Designing a minibinder against an Aspergillus C6 finger domain protein

The binder covers a mostly helical surface of a C6 finger domain protein from Aspergillus; the target sequence may be just one domain of it. Leucines, aromatic rings and a proline offer nonpolar footholds there, among serines and charged side chains. All structures and binding outcomes here are computed predictions, not measurements.

Target sequence: MLRGRYMIANFHIGRPYLYKALRIPQHITDHDLEQMRNGLRHAMDWPPVGGIFRKMKSCIPIKFAFCSQFFGQVLLFYCISHHPDPRLRKTLPVGWERWTDEMLRFLEDCAPFSPAVAKDLELLQLLR

Starting binder, 73 residues: MSKQEFANLIALAFANSDLIDSLIEFVIDKDGDFEESKSRQLEALKKNYPDNFEDLKYRVSSIWDDLKRSYQP

Predicted complex (target, then binder):
């Protein structure tokens, strides 16, 4: 659990640079892009979804918290992938599309048990 | 996607990151009062995302309520 919180914190370190890039992209620097890239890479450092499922099969509340985590990370990847500025699109790490598809499958497994997760999944499918 | 729609989705993603920190803390540490934790999150949401609060508050409340339900058999 501590490693997951550490990865979330590392993702948050890139957050001011993402905000700048989205609001005033004409002022974005190479340093800002590098910080964005690092934050996005950390988001993908989560253990394989299958391993997480095996460890957490009997703990429904913790599994539900991961659904919200994966929703936010996938949402951000989709937003960046649709951004008109190719410098921002190029910050997406190699393999991001496959990783997001795996996260969608995680949400699909949980959606029957949570109206909130089902609605989150609907939004992501619309944005995909 | 319009510039405003994009900005709204990014606000959702950032607010969701704040929410996750609170949810994990509540699940792991277990000593918090559910209603107090939920209320504190909604107050922080209003403070940090004033332009998006009305749209975001229902999702944040729904996630907290679904979390509470997940403790029931």
């Amino acid at each position: 659990m501590l490693r997951g919180r550490y990865m979330i914190a590392n993702f948050h370190i890139g957050r001011p640079y993402l905000y700048k890039a989205l609001r005033i992209p004409q002022h974005i620097t190479d340093h800002d892009l590098e910080q964005m890239r690092n934050g996005l890479r950390h988001a993908m450092d989560w253990p394989p979804v299958g391993g997480i499922f095996r460890k957490m099969k009997s703990c429904i509340p913790i599994k539900f918290a991961f659904c919200s985590q994966f929703f936010g990370q996938v949402l951000l990847f989709y937003c960046i992938s649709h951004h008109p500025d190719p410098r921002l699109r190029k910050t997406l790490p190699v393999g991001w599309e496959r990783w997001t598809d795996e996260m969608l499958r995680f949400l699909e497994d949980c959606a029957p048990f949570s109206p909130a997760v089902a609605k989150d999944l609907e939004l992501l499918q619309l944005l995909r | 996607m319009s510039k405003q729609e994009f900005a709204n989705l990014i606000a959702l993603a950032f607010a969701n990151s704040d929410l996750i920190d609170s949810l994990i803390e509540f699940v792991i540490d277990k000593d918090g009062d559910f209603e107090e934790s939920k209320s504190r999150q909604l107050e922080a949401l209003k403070k940090n995302y004033p332009d998006n609060f009305e749209d975001l508050k229902y999702r944040v409340s729904s996630i907290w309520d679904d979390l509470k339900r997940s403790y029931q058999p």

The binder meets this surface mainly through helix 1, which includes positions 6 to 28, and helix 3, which includes positions 58 to 71. Each candidate makes replacements in the working design, the best binder so far, and is compared with it.

1. In helix 1, binder S17 grazes target F11, H12 and R15, and binder L23 grazes target S68. Which tag fits S17L+L23S: better, worse or tie? Worse, by prediction, so the starting binder stays. L17 packs against target F11 and G72 and hydrogen-bonds through its backbone to target R15, while S23 only brushes target A65. Binder F14 stops packing against that arginine, and this rearrangement may cost more than the leucine adds.

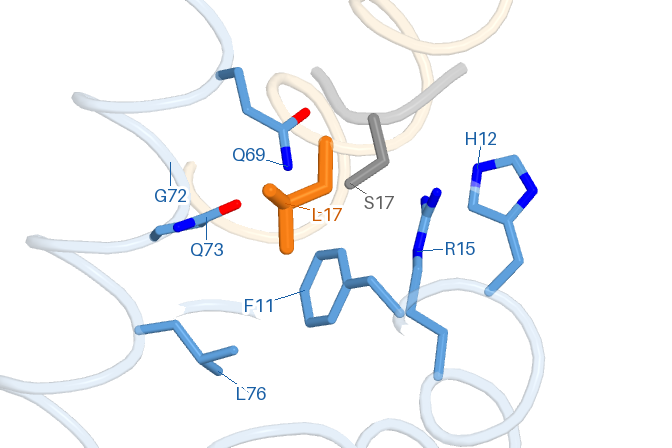
S17L is shown with the old side chain in gray, the new in orange, and target residues including F11, R15 and G72 in blue. Throughout, dashed lines are the polar contacts of just the one model drawn; the text follows the consensus of the predictions, so the two can differ.

2. Binder N16 hydrogen-bonds to the backbone of target S68, while R59, on binder helix 3, lies against target F71 and forms a salt bridge with target D120. Does N16M+R59L leave binding better or worse? Far worse, the prediction says, and the candidate is dropped. It has no reliable modelled placement on the target. Leucine cannot make the salt bridge, a plausible cause, though the methionine may contribute.

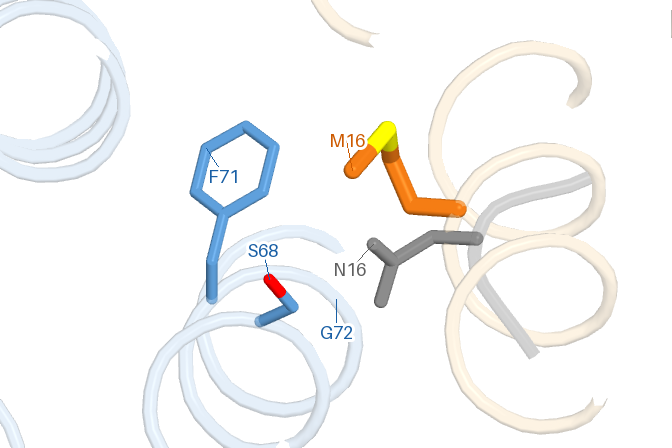
N16M is shown with target S68, F71 and G72.

3. On helix 3, binder S62 skims target A116 and binder I63 rests against it. Can you tell whether binding gets better or worse with S62P+I63M? Most likely far worse, as computed, so neither is kept. The complex is too uncertain to read contacts from. Proline lacks the backbone hydrogen that a helix uses for bonding and may distort helix 3, although its effect is not isolated.

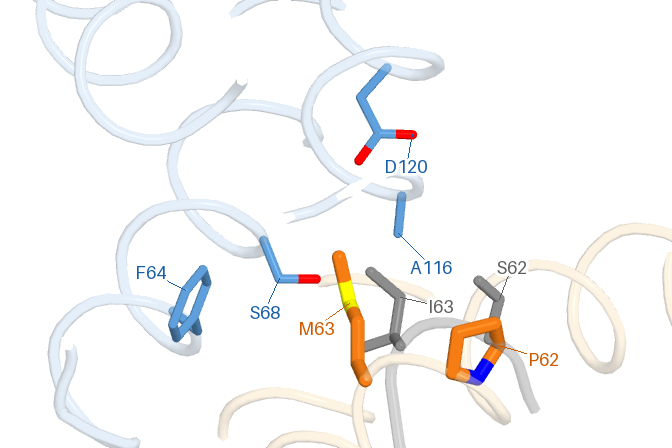
S62P and I63M appear with target F64, S68, A116 and D120.

4. Binder R59 contacts target F71 and D120, and farther along helix 3, S70 sits against target I60 and P61. Would R59Y+S70W bind better or worse than the working design? Far worse in the prediction, and it is set aside. No dependable arrangement emerges. Tyrosine gives up the charge pairing, and tryptophan may be too large for the serine's place; either could be responsible.

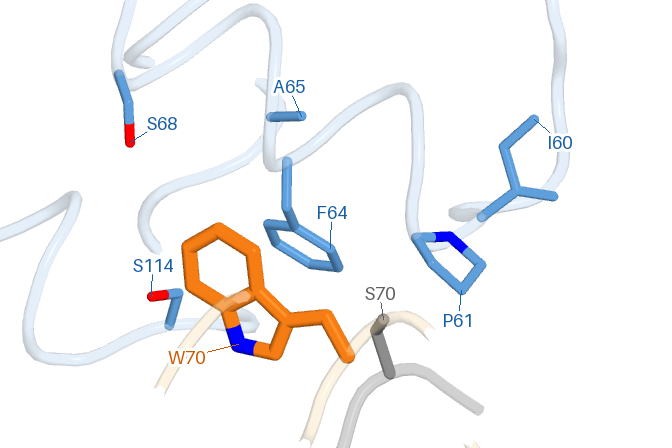
S70W is drawn with target residues including I60, P61 and F64.

5. Binder S17 lightly touches target F11, H12 and R15, while binder S70 adjoins target I60 and P61. With S17T+S70Y, would the complex be more or less stable? Much less stable, by prediction, so the working design stands. The binder's position is unresolved. A large ring at 70 may crowd the target, and threonine, branched next to the backbone, may suit helix 1 poorly.

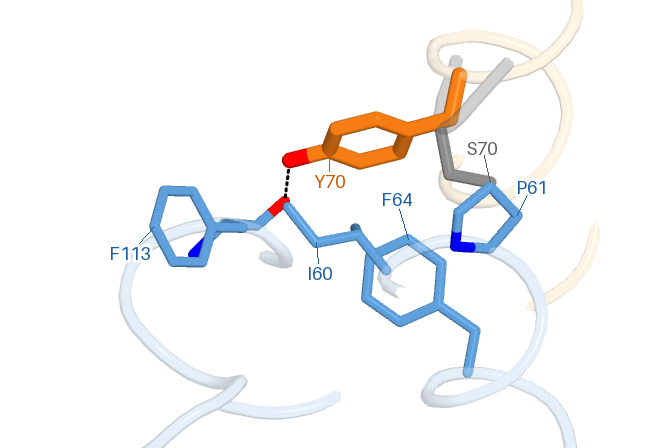
S70Y is shown with target I60, P61, F64 and F113.

6. Binder A11, in helix 1, has no lasting target contact. Binder D66, in helix 3, hydrogen-bonds to target S114 and the backbone of target A116. Is A11D+D66E better, worse or a tie? Better, as predicted, and it becomes the working design. D11 hydrogen-bonds to target Y19 and forms a salt bridge with target R23. The longer E66 keeps the aspartate's bonds and also packs against target F64. Both the charge pairing and the extra reach may help.

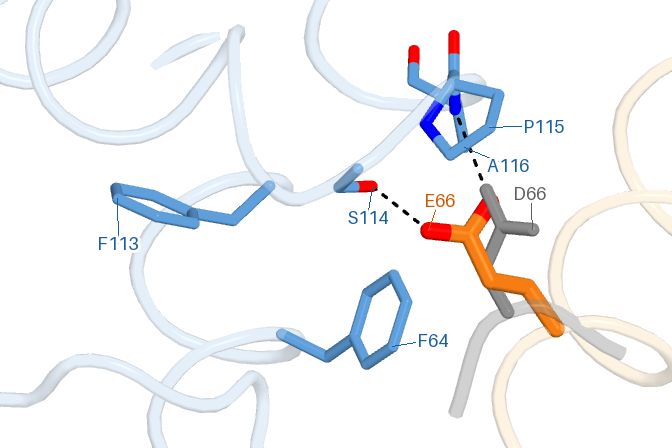
D66E appears with target residues including F64, S114 and A116.

7. In helix 1, binder I20 lies against target S68 and Q69; binder R59 still meets target F71 and D120. Does I20Q+R59V strengthen or weaken binding? It greatly weakens predicted binding and is discarded. Without a trustworthy model of the complex, the reason is a guess: glutamine makes a packing position polar, while valine cannot pair with the target's aspartate.

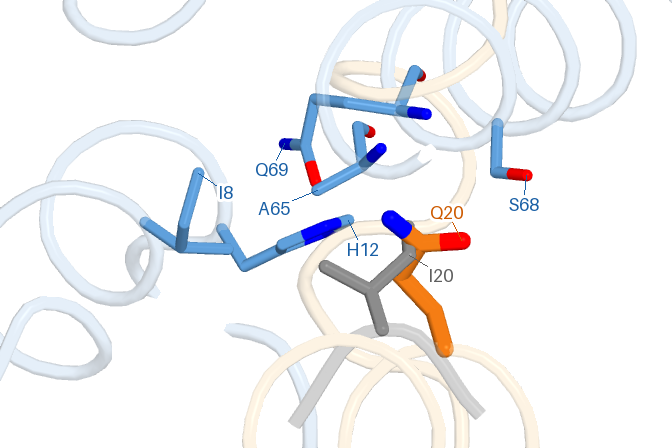
I20Q, overlaid on the earlier design's pose, is shown with target residues including A65, S68 and Q69.

8. Along helix 1, binder N16 bonds to the backbone of target S68 and binder V27 leans on target P61. Would N16A+V27A bind better or worse than the working design? Better, by computation, and both replacements carry forward. A16 hydrogen-bonds to target S68 through its own backbone and meets target F71, while A27 touches target P61 and I62. Binder A13 also gains target L76. Alanine favors helices, and this pair may let helix 1 settle more snugly.

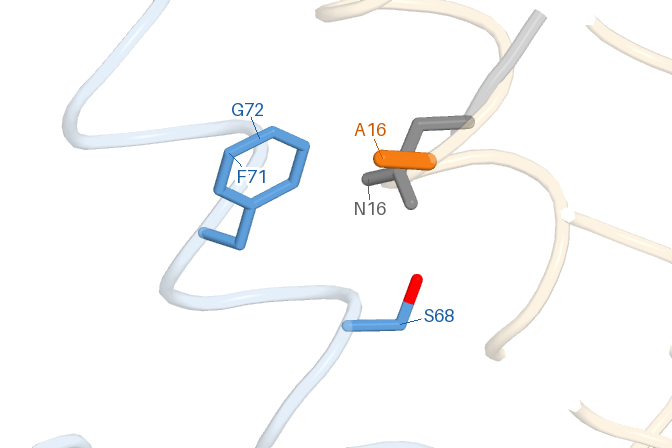
N16A is drawn with target S68, F71 and G72.

9. Binder L19, in helix 1, now rests on target S68. Binder R59 hydrogen-bonds to that serine, besides meeting target F71 and D120. Does binding get better or worse with L19Q+R59A? Most likely far worse, the prediction indicates, so neither stays. Q19 only grazes the serine, and A59 makes no sustained contact. Losing the arginine's hydrogen bond, packing and salt bridge probably matters, though the leucine's packing goes too.

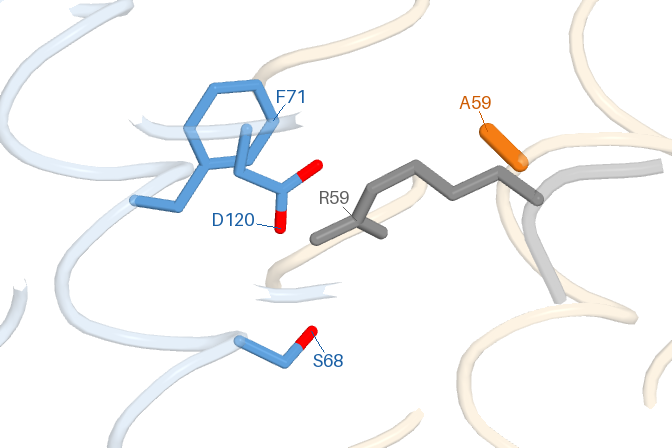
R59A is shown with target S68, F71 and D120.

10. On helix 3, binder I63 now packs against target F64, and binder Y71 against target P61. Would I63A+Y71M make the complex more or less stable? Much less stable, as computed, and the candidate is dropped. No binding position can be assigned with confidence. Shrinking the isoleucine and taking a ring away from the target's proline may together loosen this helix's hold.

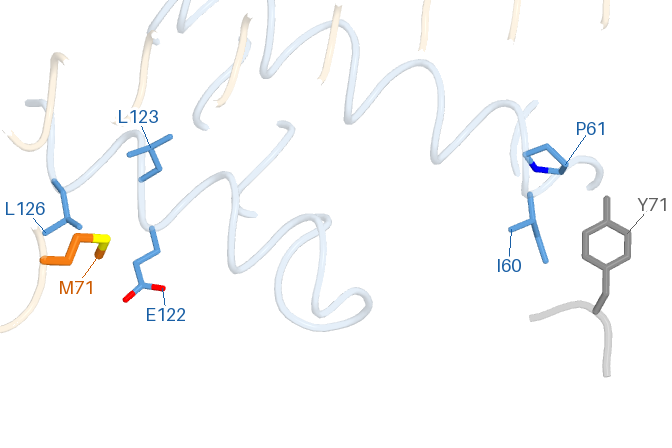
Y71M, overlaid on the earlier design's pose, appears with target residues including I60 and P61.

11. Binder A16 meets target S68 and F71, and binder I20 sits among target W46, A65, F66 and Q69. How would you tag A16Q+I20F: better, worse or tie? A predicted tie, which leaves the working design in place. Q16 lies against target F71 and G72, and F20 against target I8, A65, F66 and Q69. Binder R59 loses its hydrogen bond to target S68. There seems to be room for these larger side chains, with gains and losses roughly cancelling.

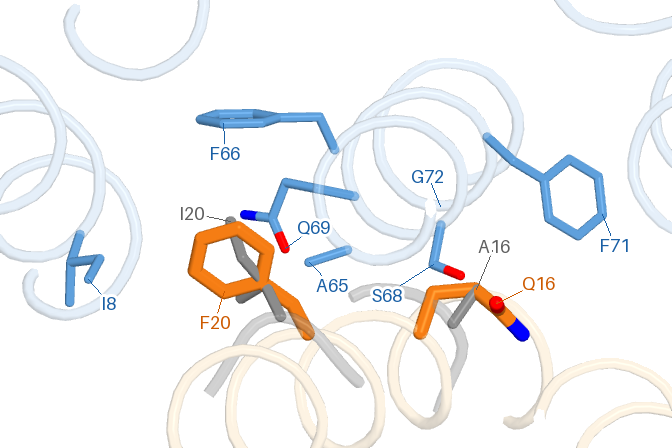
A16Q and I20F are shown with target residues including I8, F66, Q69 and F71.

12. In helix 3, binder Y58 brushes target K119. Binder E66 packs against target F64, S114 and P115, bonding to that serine and the backbone of target A116. Does Y58F+E66R leave binding better or worse? Far worse, by prediction, so it is not adopted. F58 meets target A116. R66 still touches target F64 and S114 but bonds instead to the backbone of target F113, and binder L23, F26 and A27 lose packing. The site may need the hydrogen-bond acceptor that aspartate and glutamate both supply.

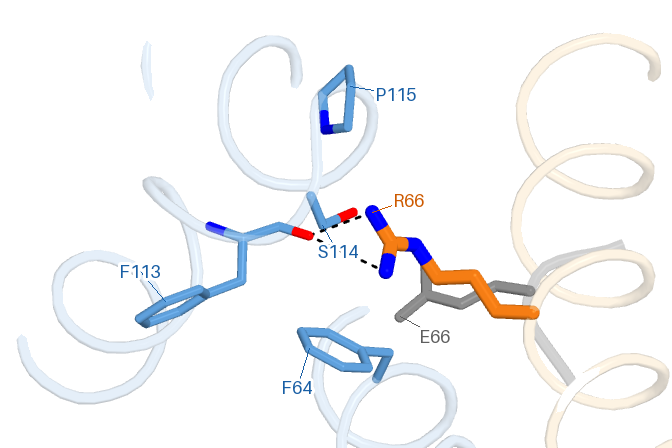
E66R, with the old binder overlaid on the new pose, is drawn with target F64, F113, S114 and P115.

13. In helix 1, binder F6 nestles against target C79, H82 and H83, and binder D18 forms a salt bridge with target R15. Would F6N+D18W bind better or worse than the working design? Far worse, as modelled, and neither is retained. N6 has no lasting contact, and W18 merely skims the arginine. Losing aromatic packing and a charge pair likely explains this, in unknown proportions.

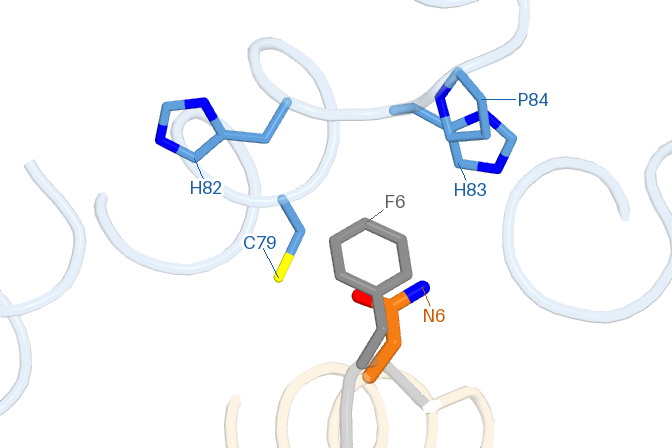
F6N appears with target C79, H82, H83 and P84.

14. Binder I10 packs among target Y19, L22, R23 and C79, and farther along helix 1, S17 touches target F11. Can you say whether binding gets worse or better with I10V+S17E? Most likely better, by prediction, and this becomes the working design. V10 keeps the isoleucine's partners. E17 stays against target F11 and adds a salt bridge to target R15. That bridge is a plausible source of the gain, though the replacements are not tested separately.

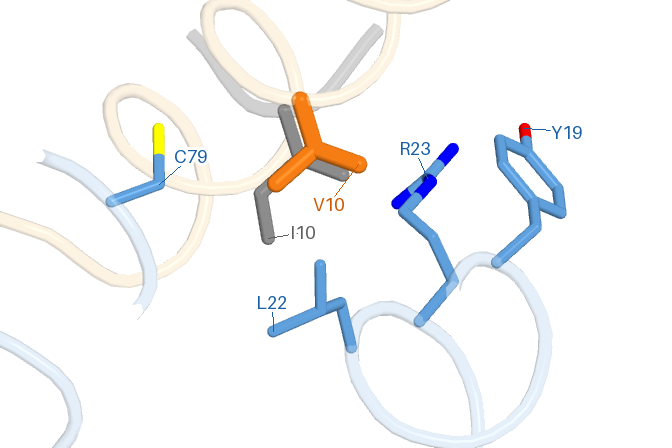
I10V is shown with target Y19, L22, R23 and C79.

15. Binder D21, in helix 1, only grazes target H12, and binder S62, in helix 3, now has no steady partner. With D21E+S62G, would the complex be more or less stable? About equally stable, as computed, so the working design is unchanged. Neither new residue holds a target contact, which probably explains why so little happens.

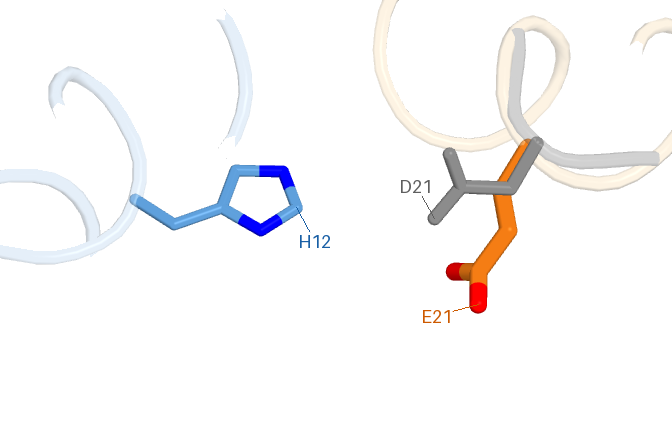
D21E is drawn with target H12.

16. On helix 1, binder D21 and I28 lightly touch target H12 and R5, respectively. Would you call D21E+I28E better, worse or a tie? The prediction is a tie, and the replacements are not carried forward. E21 packs against target I8, while E28 meets target L2 and forms a salt bridge with target R5. The contacts do not explain why these additions bring no gain.

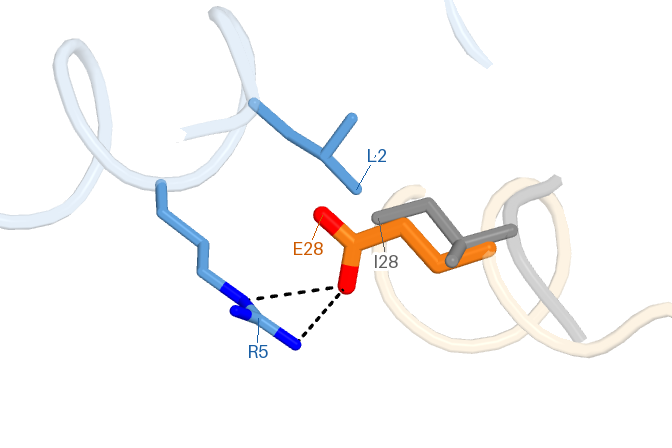
I28E appears with target L2 and R5.

17. In helix 1, binder A7 rests against target R23, while binder A16 bonds through its backbone to target S68 and touches target F71. Does A7L+A16V leave binding better or worse? Far worse, by prediction, so both alanines stay. L7 still meets the arginine. V16 packs against target S68, F71 and G72 without the hydrogen bond, and binder M1, F6 and V10 each lose some packing. Since glutamine at 16 also lacks that bond yet features in a tie, valine's branching near the backbone, or the leucine at 7, may be shifting the helix.

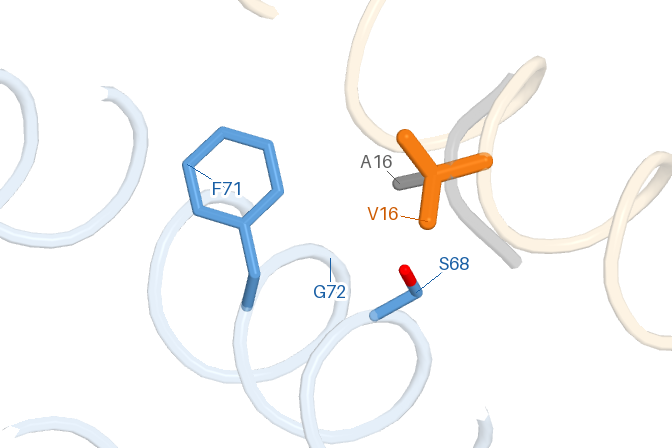
A16V is shown with target S68, F71 and G72.

The best design overall is candidate 14, which carries I10V+A11D+N16A+S17E+V27A+D66E. It is predicted to bind far better than the starting binder, and its interface is modelled with confidence.

Final sequence: MSKQEFANLVDLAFAAEDLIDSLIEFAIDKDGDFEESKSRQLEALKKNYPDNFEDLKYRVSSIWDELKRSYQP

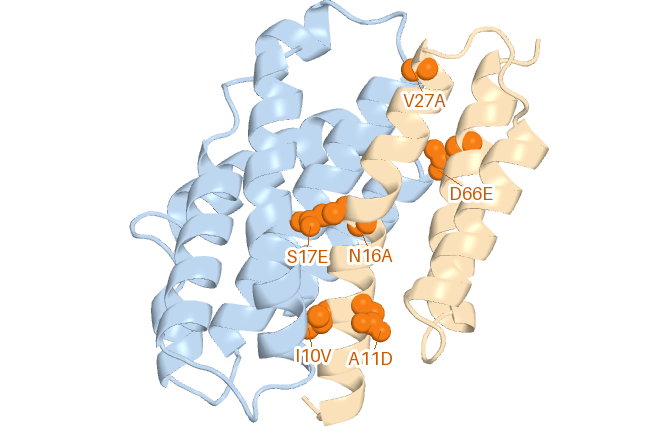
The whole final complex shows the target in pale blue and the binder in pale orange, with side chains that differ from the start as orange spheres.

The predictions favor a nonpolar face on binder helix 1, where F6, L9, V10, L12, A13 and F14 cover target Y19, L22, F71, L75 and C79. Acidic side chains flank it, with binder D11 pairing with target R23, and binder E17 and D18 with target R15. Alanine suits binder positions 16 and 27, and position 20 appears to prefer a nonpolar side chain.

On helix 3, they favor arginine at 59, facing target S68, F71 and D120, and glutamate at 66, bonding to target S114 and the backbone of target A116. Binder I63, L67, Y71 and a small S70 cover target I60, P61 and F64.

Because replacements come in pairs, the cautions are inferences. The predictions disfavor candidates that remove binder R59, reverse the charge at 66, give up F6 and D18, or trade away I63 and Y71. They also disfavor those with proline at 62, a large ring at 70, or leucine at 7 together with valine at 16. Glutamates at the peripheral positions 21 and 28 bring no predicted benefit.